Client: The target is a protein adenylyltransferase from Methanomicrobiaceae: MKQVDPTKAILTKEEVISILKKEMPYLKEHFNVSEIALFGSYARDEADIKSDIDILVTYSKTPGMISFMKLENYLTDLFGVKVDLVLKNALRPNIGKSVLNEAMYA

The starting nanobody, numbered sequentially along its chain, is: QVQLQESGGGLVQAGGSLRLSCAASGTIETIKYMGWYRQAPGKERELVAGITARGTTIYADSVKSRFTISRDNAKNTVYLQMNSLKPEDTAVYYCAAILRSYYGTAYWGQGTQVTVSS

Here is the predicted structure of the unmutated complex.
Amino acid sequence: MKQVDPTKAILTKEEVISILKKEMPYLKEHFNVSEIALFGSYARDEADIKSDIDILVTYSKTPGMISFMKLENYLTDLFGVKVDLVLKNALRPNIGKSVLNEAMYA
Amino acid sequence: QVQLQESGGGLVQAGGSLRLSCAASGTIETIKYMGWYRQAPGKERELVAGITARGTTIYADSVKSRFTISRDNAKNTVYLQMNSLKPEDTAVYYCAAILRSYYGTAYWGQGTQVTVSS
């Protein structure tokens, strides 16, 4: 079992979280981020090479659309994998339970 | 065709140093994320160090302060400086990279052996 699975994502959930932790001072200062978490297929160790990185974010100050898009693009460039950014306070109660249950906070 | 080539492995005495290189060829795109991973016989592959496009680095606890990852974007190459090597660092070392324009494709090197003797 020493072969690399070519369909599995290169980044693990632990690697994503470690990178986000290191980036938090920058994210707080330049993007007004107060909390950030990984969810979805990466958090479940189910990500393949085509999977987006699903990121849940809380802002200390409500973002405009441009600021939100800039953060999503920043994170996509940081990882080299498409990031799907979701506002925590925009989660619907019935859908958001599964997201909150699997979320891994940096 | 994009290829990753590791170099710099070999045999070294405990306490010694090695510098691994991972060069991407077949593309002009800068590496976005690169990780060095290692696998010893009978063990699972583990992260050693990683570096993002912006230069953010992560390290496994077992190598922290002894190993340094760095990058040279002009050469599309990432390095792993390994100091104070221990026999438990003996493994095949692999690099893996993400290039944004090649979405959906995993790039791994073939591996380079590092053997640390006592």

Consultant: All structures and binding outcomes here are computed predictions, not measurements.

Client: Does changing the binder's Thr30 to Ile improve complementarity with the target?

Consultant: No, predicted binding worsens. Neither side chain at this CDR1 position holds a steady target contact. The binder's Tyr33 and Tyr37 newly lean against the target's Ile10, which does not explain the decline. The starting design remains the parent, the best so far.

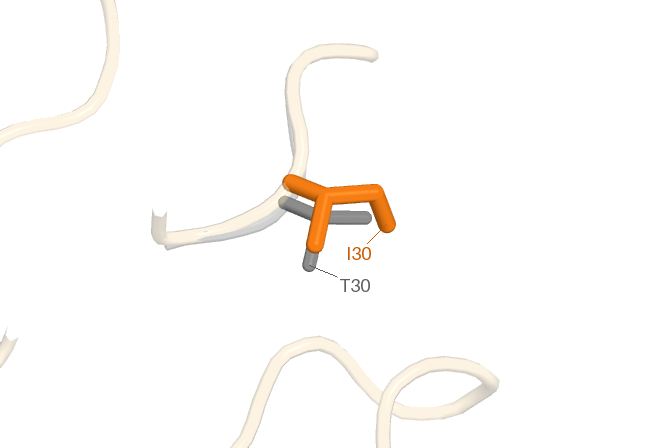
Thr30 to Ile, with no target residue close enough to draw; close-ups show old side chains gray, new ones orange and target residues blue. Here and below, any dashes link polar atoms that lie close in one sampled model; the text goes by what most predictions agree on, which may be fewer bonds.

Client: Can Thr52 to Ser, Tyr103 to Phe, Gly104 to Ser and Ala106 to Leu together be regarded as beneficial?

Consultant: No, they are predicted to be highly detrimental, with no reliable binding arrangement. In the parent, Thr52 rests on the target's Ile19 and Leu78, Tyr103 hydrogen bonds to its Asp52 and Lys50 backbone, and Ala106 meets its Ile10. Losing Thr52's methyl, losing Tyr103's hydroxyl or crowding Ile10 could each matter.

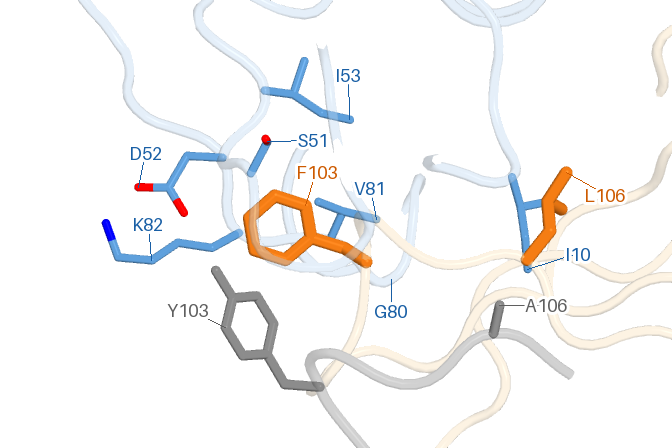
Tyr103 to Phe and Ala106 to Leu, overlaid on the parent's pose near target Ile10, Asp52 and Val81.

Client: Does the Ala53 to Lys variant represent an improvement?

Consultant: No, a large predicted regression, without a dependable pose. Ala53 in CDR2 only grazes the target's Asp77 and Leu78. A positive charge near aspartate looks attractive, but there may be too little room for a long lysine.

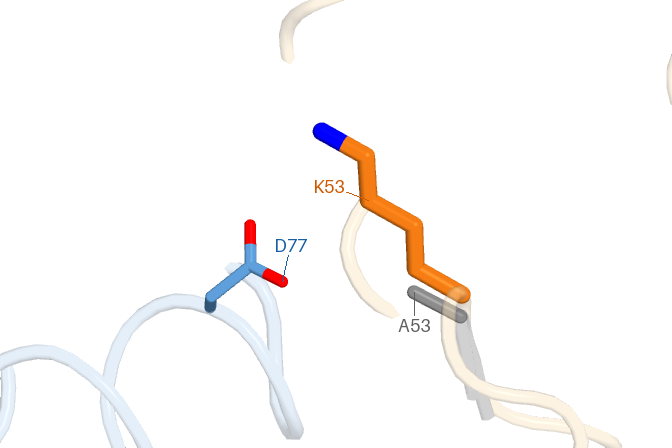
Ala53 to Lys, overlaid on the parent's pose beside target Asp77.

Client: Hypothetically, would Ile31 to Ala make binding worse or better?

Consultant: Better, by prediction, and this becomes the parent. Neither residue steadily touches the target, so the effect is probably indirect, perhaps through how CDR1 settles. The binder's Lys32 now lies against the target's Asp77 and its Tyr37 against Ile10, while Tyr33 gives up a hydrogen bond to the target's Glu15.

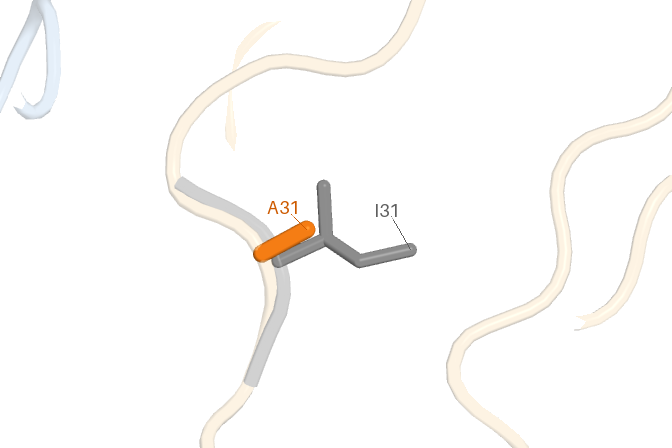
Ile31 to Ala, with no target residue within drawing range.

Client: Do Thr56 to Arg, Leu99 to Tyr, Tyr103 to Lys and Gly104 to Asp improve the fit?

Consultant: No, modelled binding worsens sharply, and the binder finds no convincing placement. The three CDR3 positions have little target contact in this parent, whereas Thr56 in CDR2 sits against the target's Lys22 and hydrogen bonds to Glu23. Arginine could disrupt that fit, though the blame cannot be isolated.

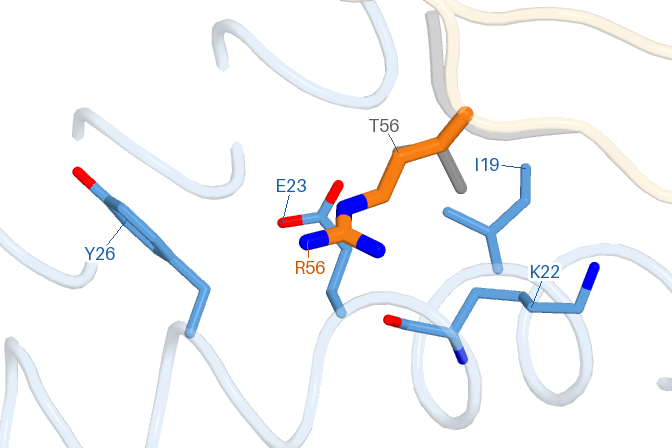
Thr56 to Arg, overlaid on the parent's pose near target Ile19, Lys22, Glu23 and Tyr26.

Client: Can Thr52 to Leu be regarded as beneficial for engaging the target?

Consultant: No, it is computed to be strongly detrimental. Leucine still reaches the target's Ile19 and Leu78, as threonine does, but the binder's Tyr33 loses its contact with Ile19. I infer that the longer side chain crowds a shared hydrophobic patch.

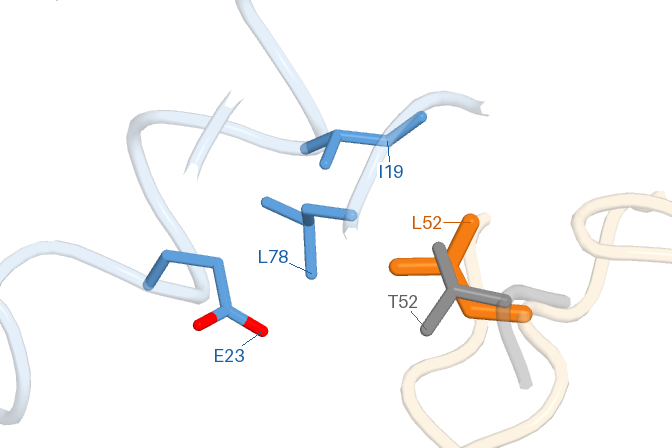
Thr52 to Leu, with target Ile19, Glu23 and Leu78.

Client: Is Ser101 to Ala an improvement?

Consultant: No, predicted binding is about the same, so the parent stays. Serine in CDR3 just brushes the target's Gly80. Alanine settles against it and forms backbone-to-backbone hydrogen bonds with Gly80 and Lys82, yet these added contacts bring no clear advantage.

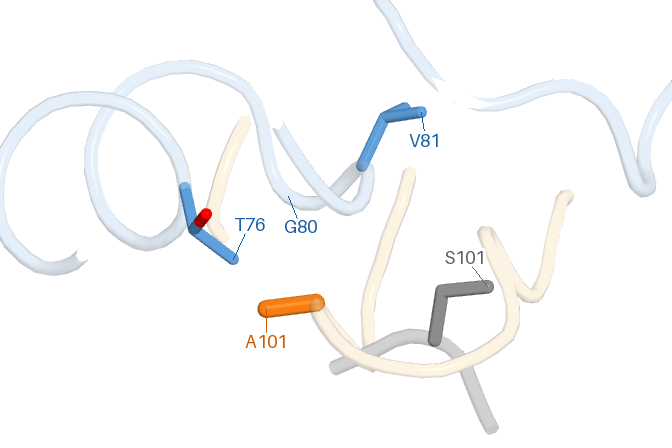
Ser101 to Ala, with target Thr76, Gly80 and Val81.

Client: Would Ala96 to Gly make this binder worse or better?

Consultant: Worse, in the prediction. Ala96, at the base of CDR3, puts its methyl against the target's Ile10, which glycine hardly reaches. The binder's Tyr33 regains its bond to target Glu15, while Lys32 fits less closely against target Asp77. Even a small hydrophobic contact appears useful here, and glycine may also loosen the backbone.

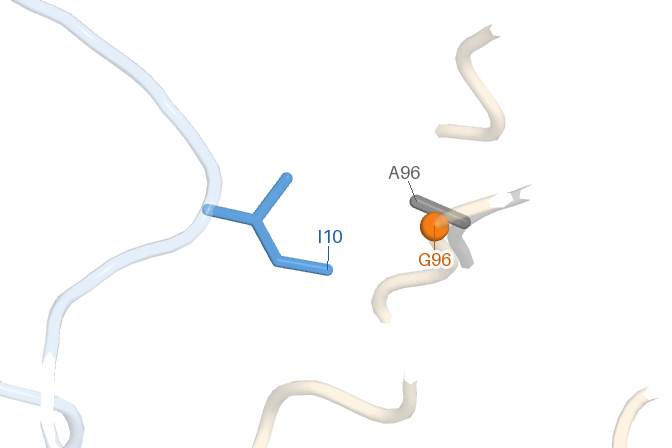
Ala96 to Gly, beside target Ile10.

Client: Does Lys32 to Asp improve complementarity at the interface?

Consultant: No, predicted binding is far worse, and no trustworthy pose emerges. Lys32 forms a salt bridge with the target's Asp77 and lies against Gly80. Aspartate removes that pairing and probably sets two negative charges against each other.

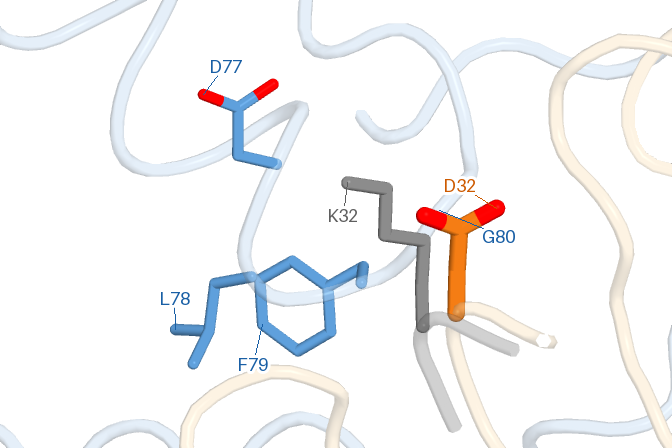
Lys32 to Asp, with target Asp77, Leu78, Phe79 and Gly80.

Client: Are Lys32 to Arg, Thr56 to Ala, Thr57 to Ser and Arg100 to Ser beneficial together?

Consultant: No, they are predicted to be very detrimental, leaving the placement uncertain. Arginine keeps the charge facing the target's Asp77 but changes its shape, and Ala56 cannot make threonine's side-chain bond to target Glu23. Thr57 bonds to target Lys22 through its backbone, and Arg100 only skims target Gly80. No single culprit is established.

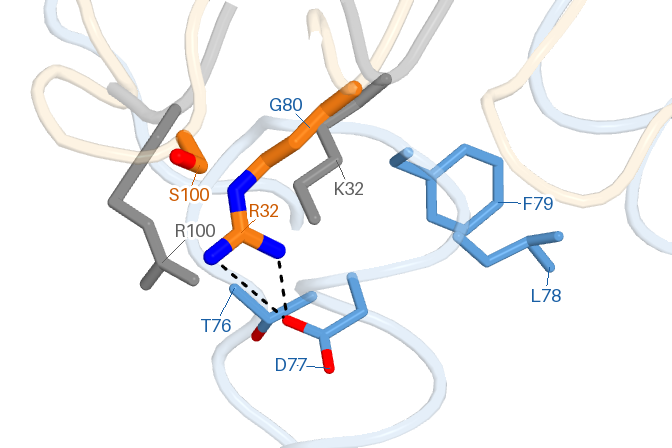
Lys32 to Arg and Arg100 to Ser, near target Thr76, Asp77 and Gly80.

Client: Does the Ile98 to Asn variant represent an improvement?

Consultant: Yes, a predicted improvement, and the new parent. Isoleucine in CDR3 contacts the target's Ile10, Leu11, Gly80 and Val81. Asparagine keeps only Gly80 of these but hydrogen bonds to the backbone of target Phe79, suggesting that this spot rewards a polar partner for the main chain. Elsewhere, the binder's Tyr94 gains target Val4 and Ala106 gains target Ile49, while Lys32 eases off Asp77.

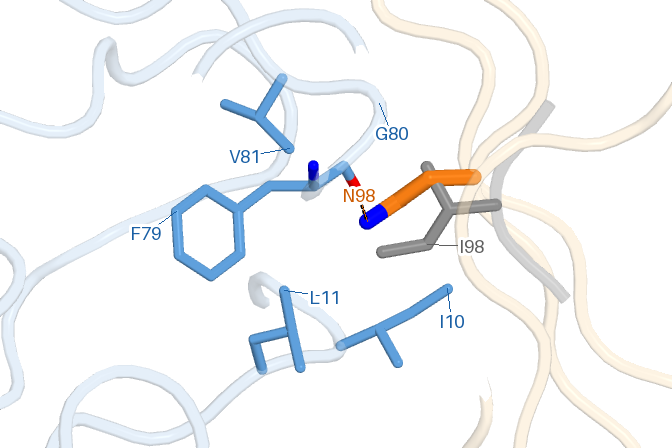
Ile98 to Asn, with target Ile10, Leu11, Phe79, Gly80 and Val81.

Client: Hypothetically, would Tyr33 to Thr be worse or better?

Consultant: Much worse, as modelled, with no credible bound position. The Tyr33 ring in CDR1 spans the target's Ile10, Leu11, Ile19 and Phe79. Threonine is probably too short to cover that hydrophobic surface.

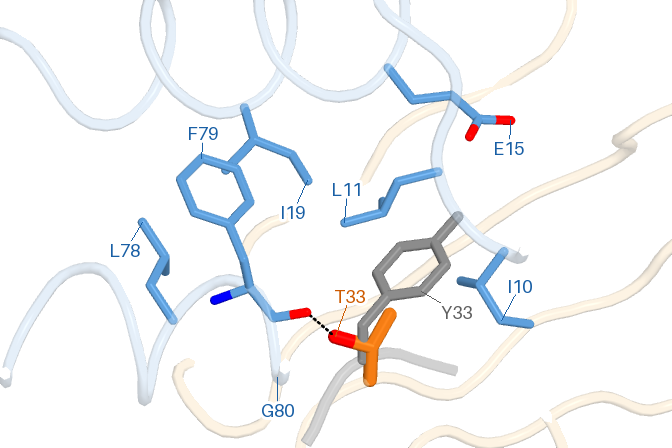
Tyr33 to Thr, with target Ile10, Leu11, Ile19 and Phe79.

Client: Do Arg54 to Val, Thr57 to Glu, Ile58 to Asn and Ser101 to Gln improve complementarity?

Consultant: No, computed binding falls steeply and the pose is unresolved. In the parent, Arg54 hydrogen bonds to the target's Tyr74, Thr57 bonds to its Lys22, and Ile58 lies along its Glu15, Ser18 and Ile19; Ser101 makes only glancing contact. Valine cannot supply arginine's bond and asparagine is a poor hydrophobic partner, but their effects cannot be separated.

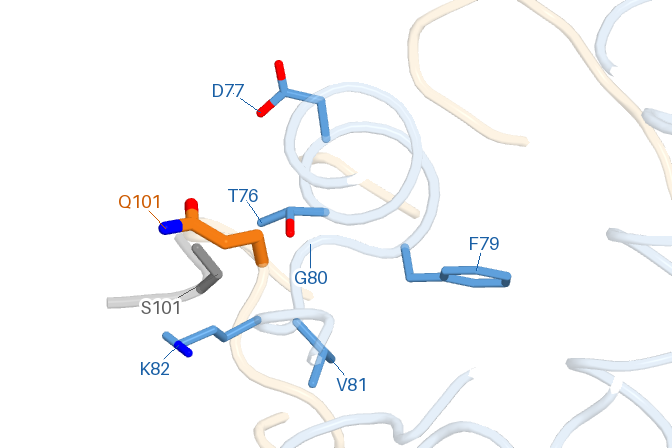
Ser101 to Gln, overlaid on the parent's pose near target Thr76, Gly80, Val81 and Lys82.

Client: Can Ile58 to Val on its own be regarded as beneficial?

Consultant: No, it is predicted to be severely detrimental, with no well-defined complex. Valine is only one carbon smaller, so the target helix bearing Glu15, Ser18 and Ile19 seems to need isoleucine's full reach from CDR2.

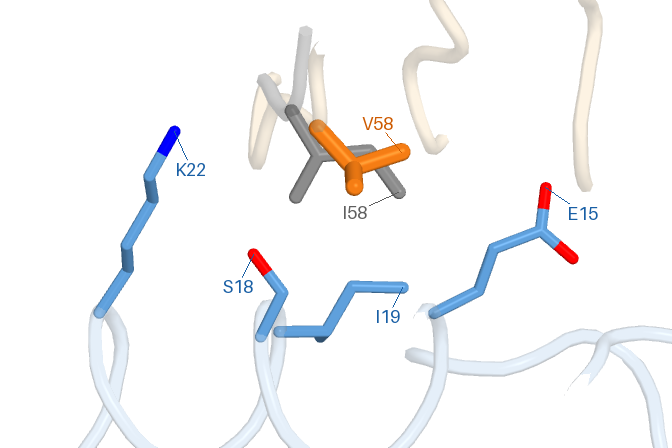
Ile58 to Val, with target Glu15, Ser18, Ile19 and Lys22.

Client: Does Ser101 to Trp represent an improvement?

Consultant: No, expected binding is neither clearly better nor worse, and it is not kept. Tryptophan lies across the target's Thr76, Val81 and Lys82, which serine scarcely reaches. The binder's Lys32 closes on target Asp77 again, while Ala106 leaves target Ile49. As with alanine, extra contact here alone earns little.

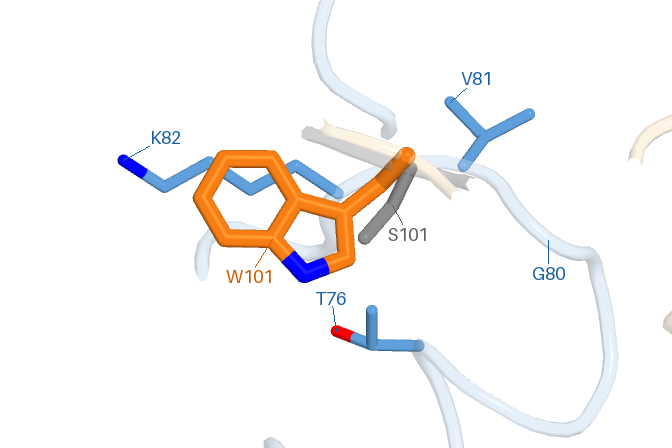
Ser101 to Trp, with target Thr76, Gly80, Val81 and Lys82.

Client: Would Tyr33 to Phe, Thr52 to Ser, Thr57 to Val and Ser101 to Gly make binding worse or better?

Consultant: Far worse, by prediction, and the binder shifts position. Phe33 keeps the target's Ile10, Leu11 and Ile19 but loses Phe79. Ser52 loses target Ile19 and hardly meets Leu78, Val57 lacks the backbone bond to target Lys22, and Gly101 makes little contact. The binder's Tyr37 also parts from target Glu15. The damage is widespread and cannot be assigned to one substitution.

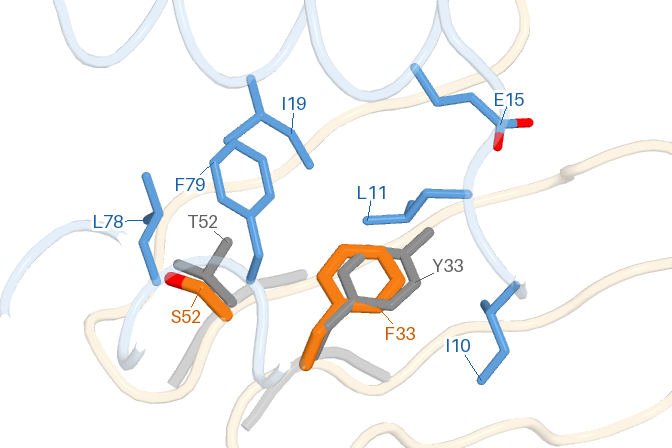
Tyr33 to Phe and Thr52 to Ser, with target Ile10, Leu11, Ile19, Leu78 and Phe79.

Client: Does Tyr33 to Leu improve the fit to the target?

Consultant: No, predicted binding worsens greatly. Of tyrosine's partners, leucine retains only the target's Leu11. The binder's Thr52 loses target Ile19, and Tyr37 swaps target Glu15 for the Ile10 backbone. New contacts from Asn98 to target Ile10 and Arg100 to target Asn73 do not compensate. Hydrophobicity alone seems insufficient without tyrosine's size and shape.

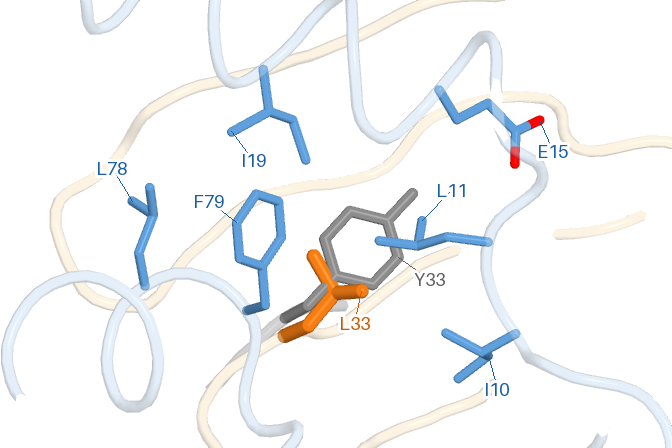
Tyr33 to Leu, with target Ile10, Leu11, Glu15, Ile19 and Phe79.

Client: Can Thr52 to Val, Leu99 to Ile, Ser101 to Ala and Tyr102 to Gly be regarded as beneficial?

Consultant: Yes, they are predicted to be beneficial, and all are carried forward. Val52 keeps the target's Ile19 and Leu78, offering threonine's shape with a methyl in place of the hydroxyl. Ala101 bonds backbone to backbone with target Gly80 and rests on Val81 and Lys82. Positions 99 and 102 have no steady contact before or after. The binder's Lys32 returns to target Asp77, and Ala106 leaves target Ile49. Credit belongs to the set, especially as Ala101 alone changes little in an earlier parent.

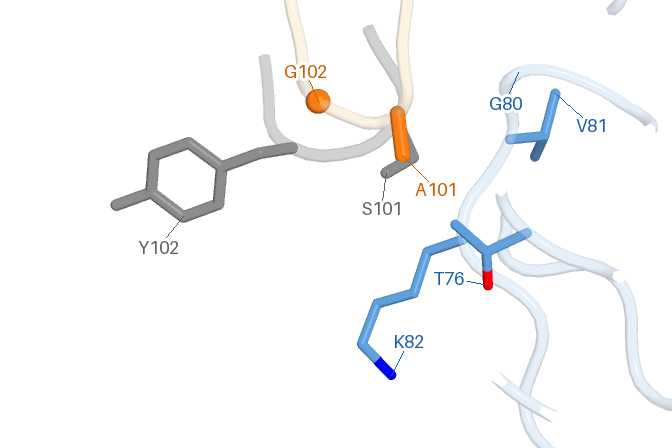
Ser101 to Ala and Tyr102 to Gly, with target Thr76, Gly80, Val81 and Lys82.

Client: Which design is best overall?

Consultant: The one from that round, predicted to bind far better than the start and with a confidently modelled interface. It carries Ala31, Val52, Asn98, Ile99, Ala101 and Gly102: QVQLQESGGGLVQAGGSLRLSCAASGTIETAKYMGWYRQAPGKERELVAGIVARGTTIYADSVKSRFTISRDNAKNTVYLQMNSLKPEDTAVYYCAANIRAGYGTAYWGQGTQVTVSS

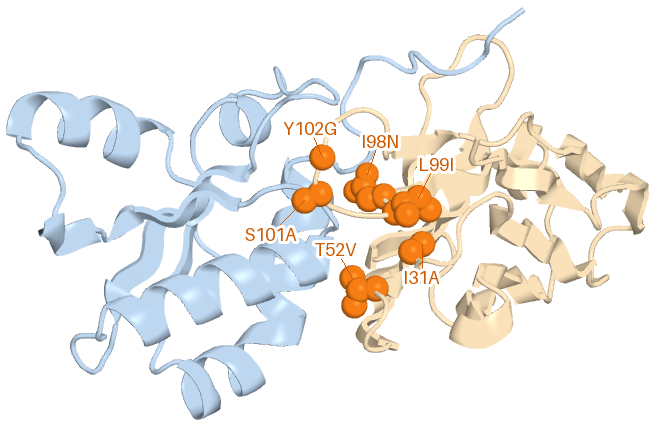
The final complex, with the target pale blue, the binder pale orange and side chains differing from the start as orange spheres.

Client: What does this target want from a binder?

Consultant: The predictions favor close coverage of the target's hydrophobic patch around Ile10, Leu11, Ile19 and Leu78. On the binder, that means tyrosine at 33, isoleucine at 58, a compact branched residue such as valine at 52, and alanine's methyl at 96.

Around that patch, they favor Lys32 facing the target's Asp77 and Asn98 bonding to its Phe79 backbone. The best design also keeps hydrogen bonds from Tyr37, Arg54, Thr56 and the Thr57 backbone to the target's Glu15, Tyr74, Glu23 and Lys22 respectively, though none is tested alone. Position 101 tolerates small or large side chains, and alanine is preferred to isoleucine at 31.

The predictions argue against shrinking binder positions 33, 58 or 96, and against leucine at 52, lysine at 53, aspartate at 32 or isoleucine at 30. Above all, they favor side chains of the right size and charge over simply adding contacts.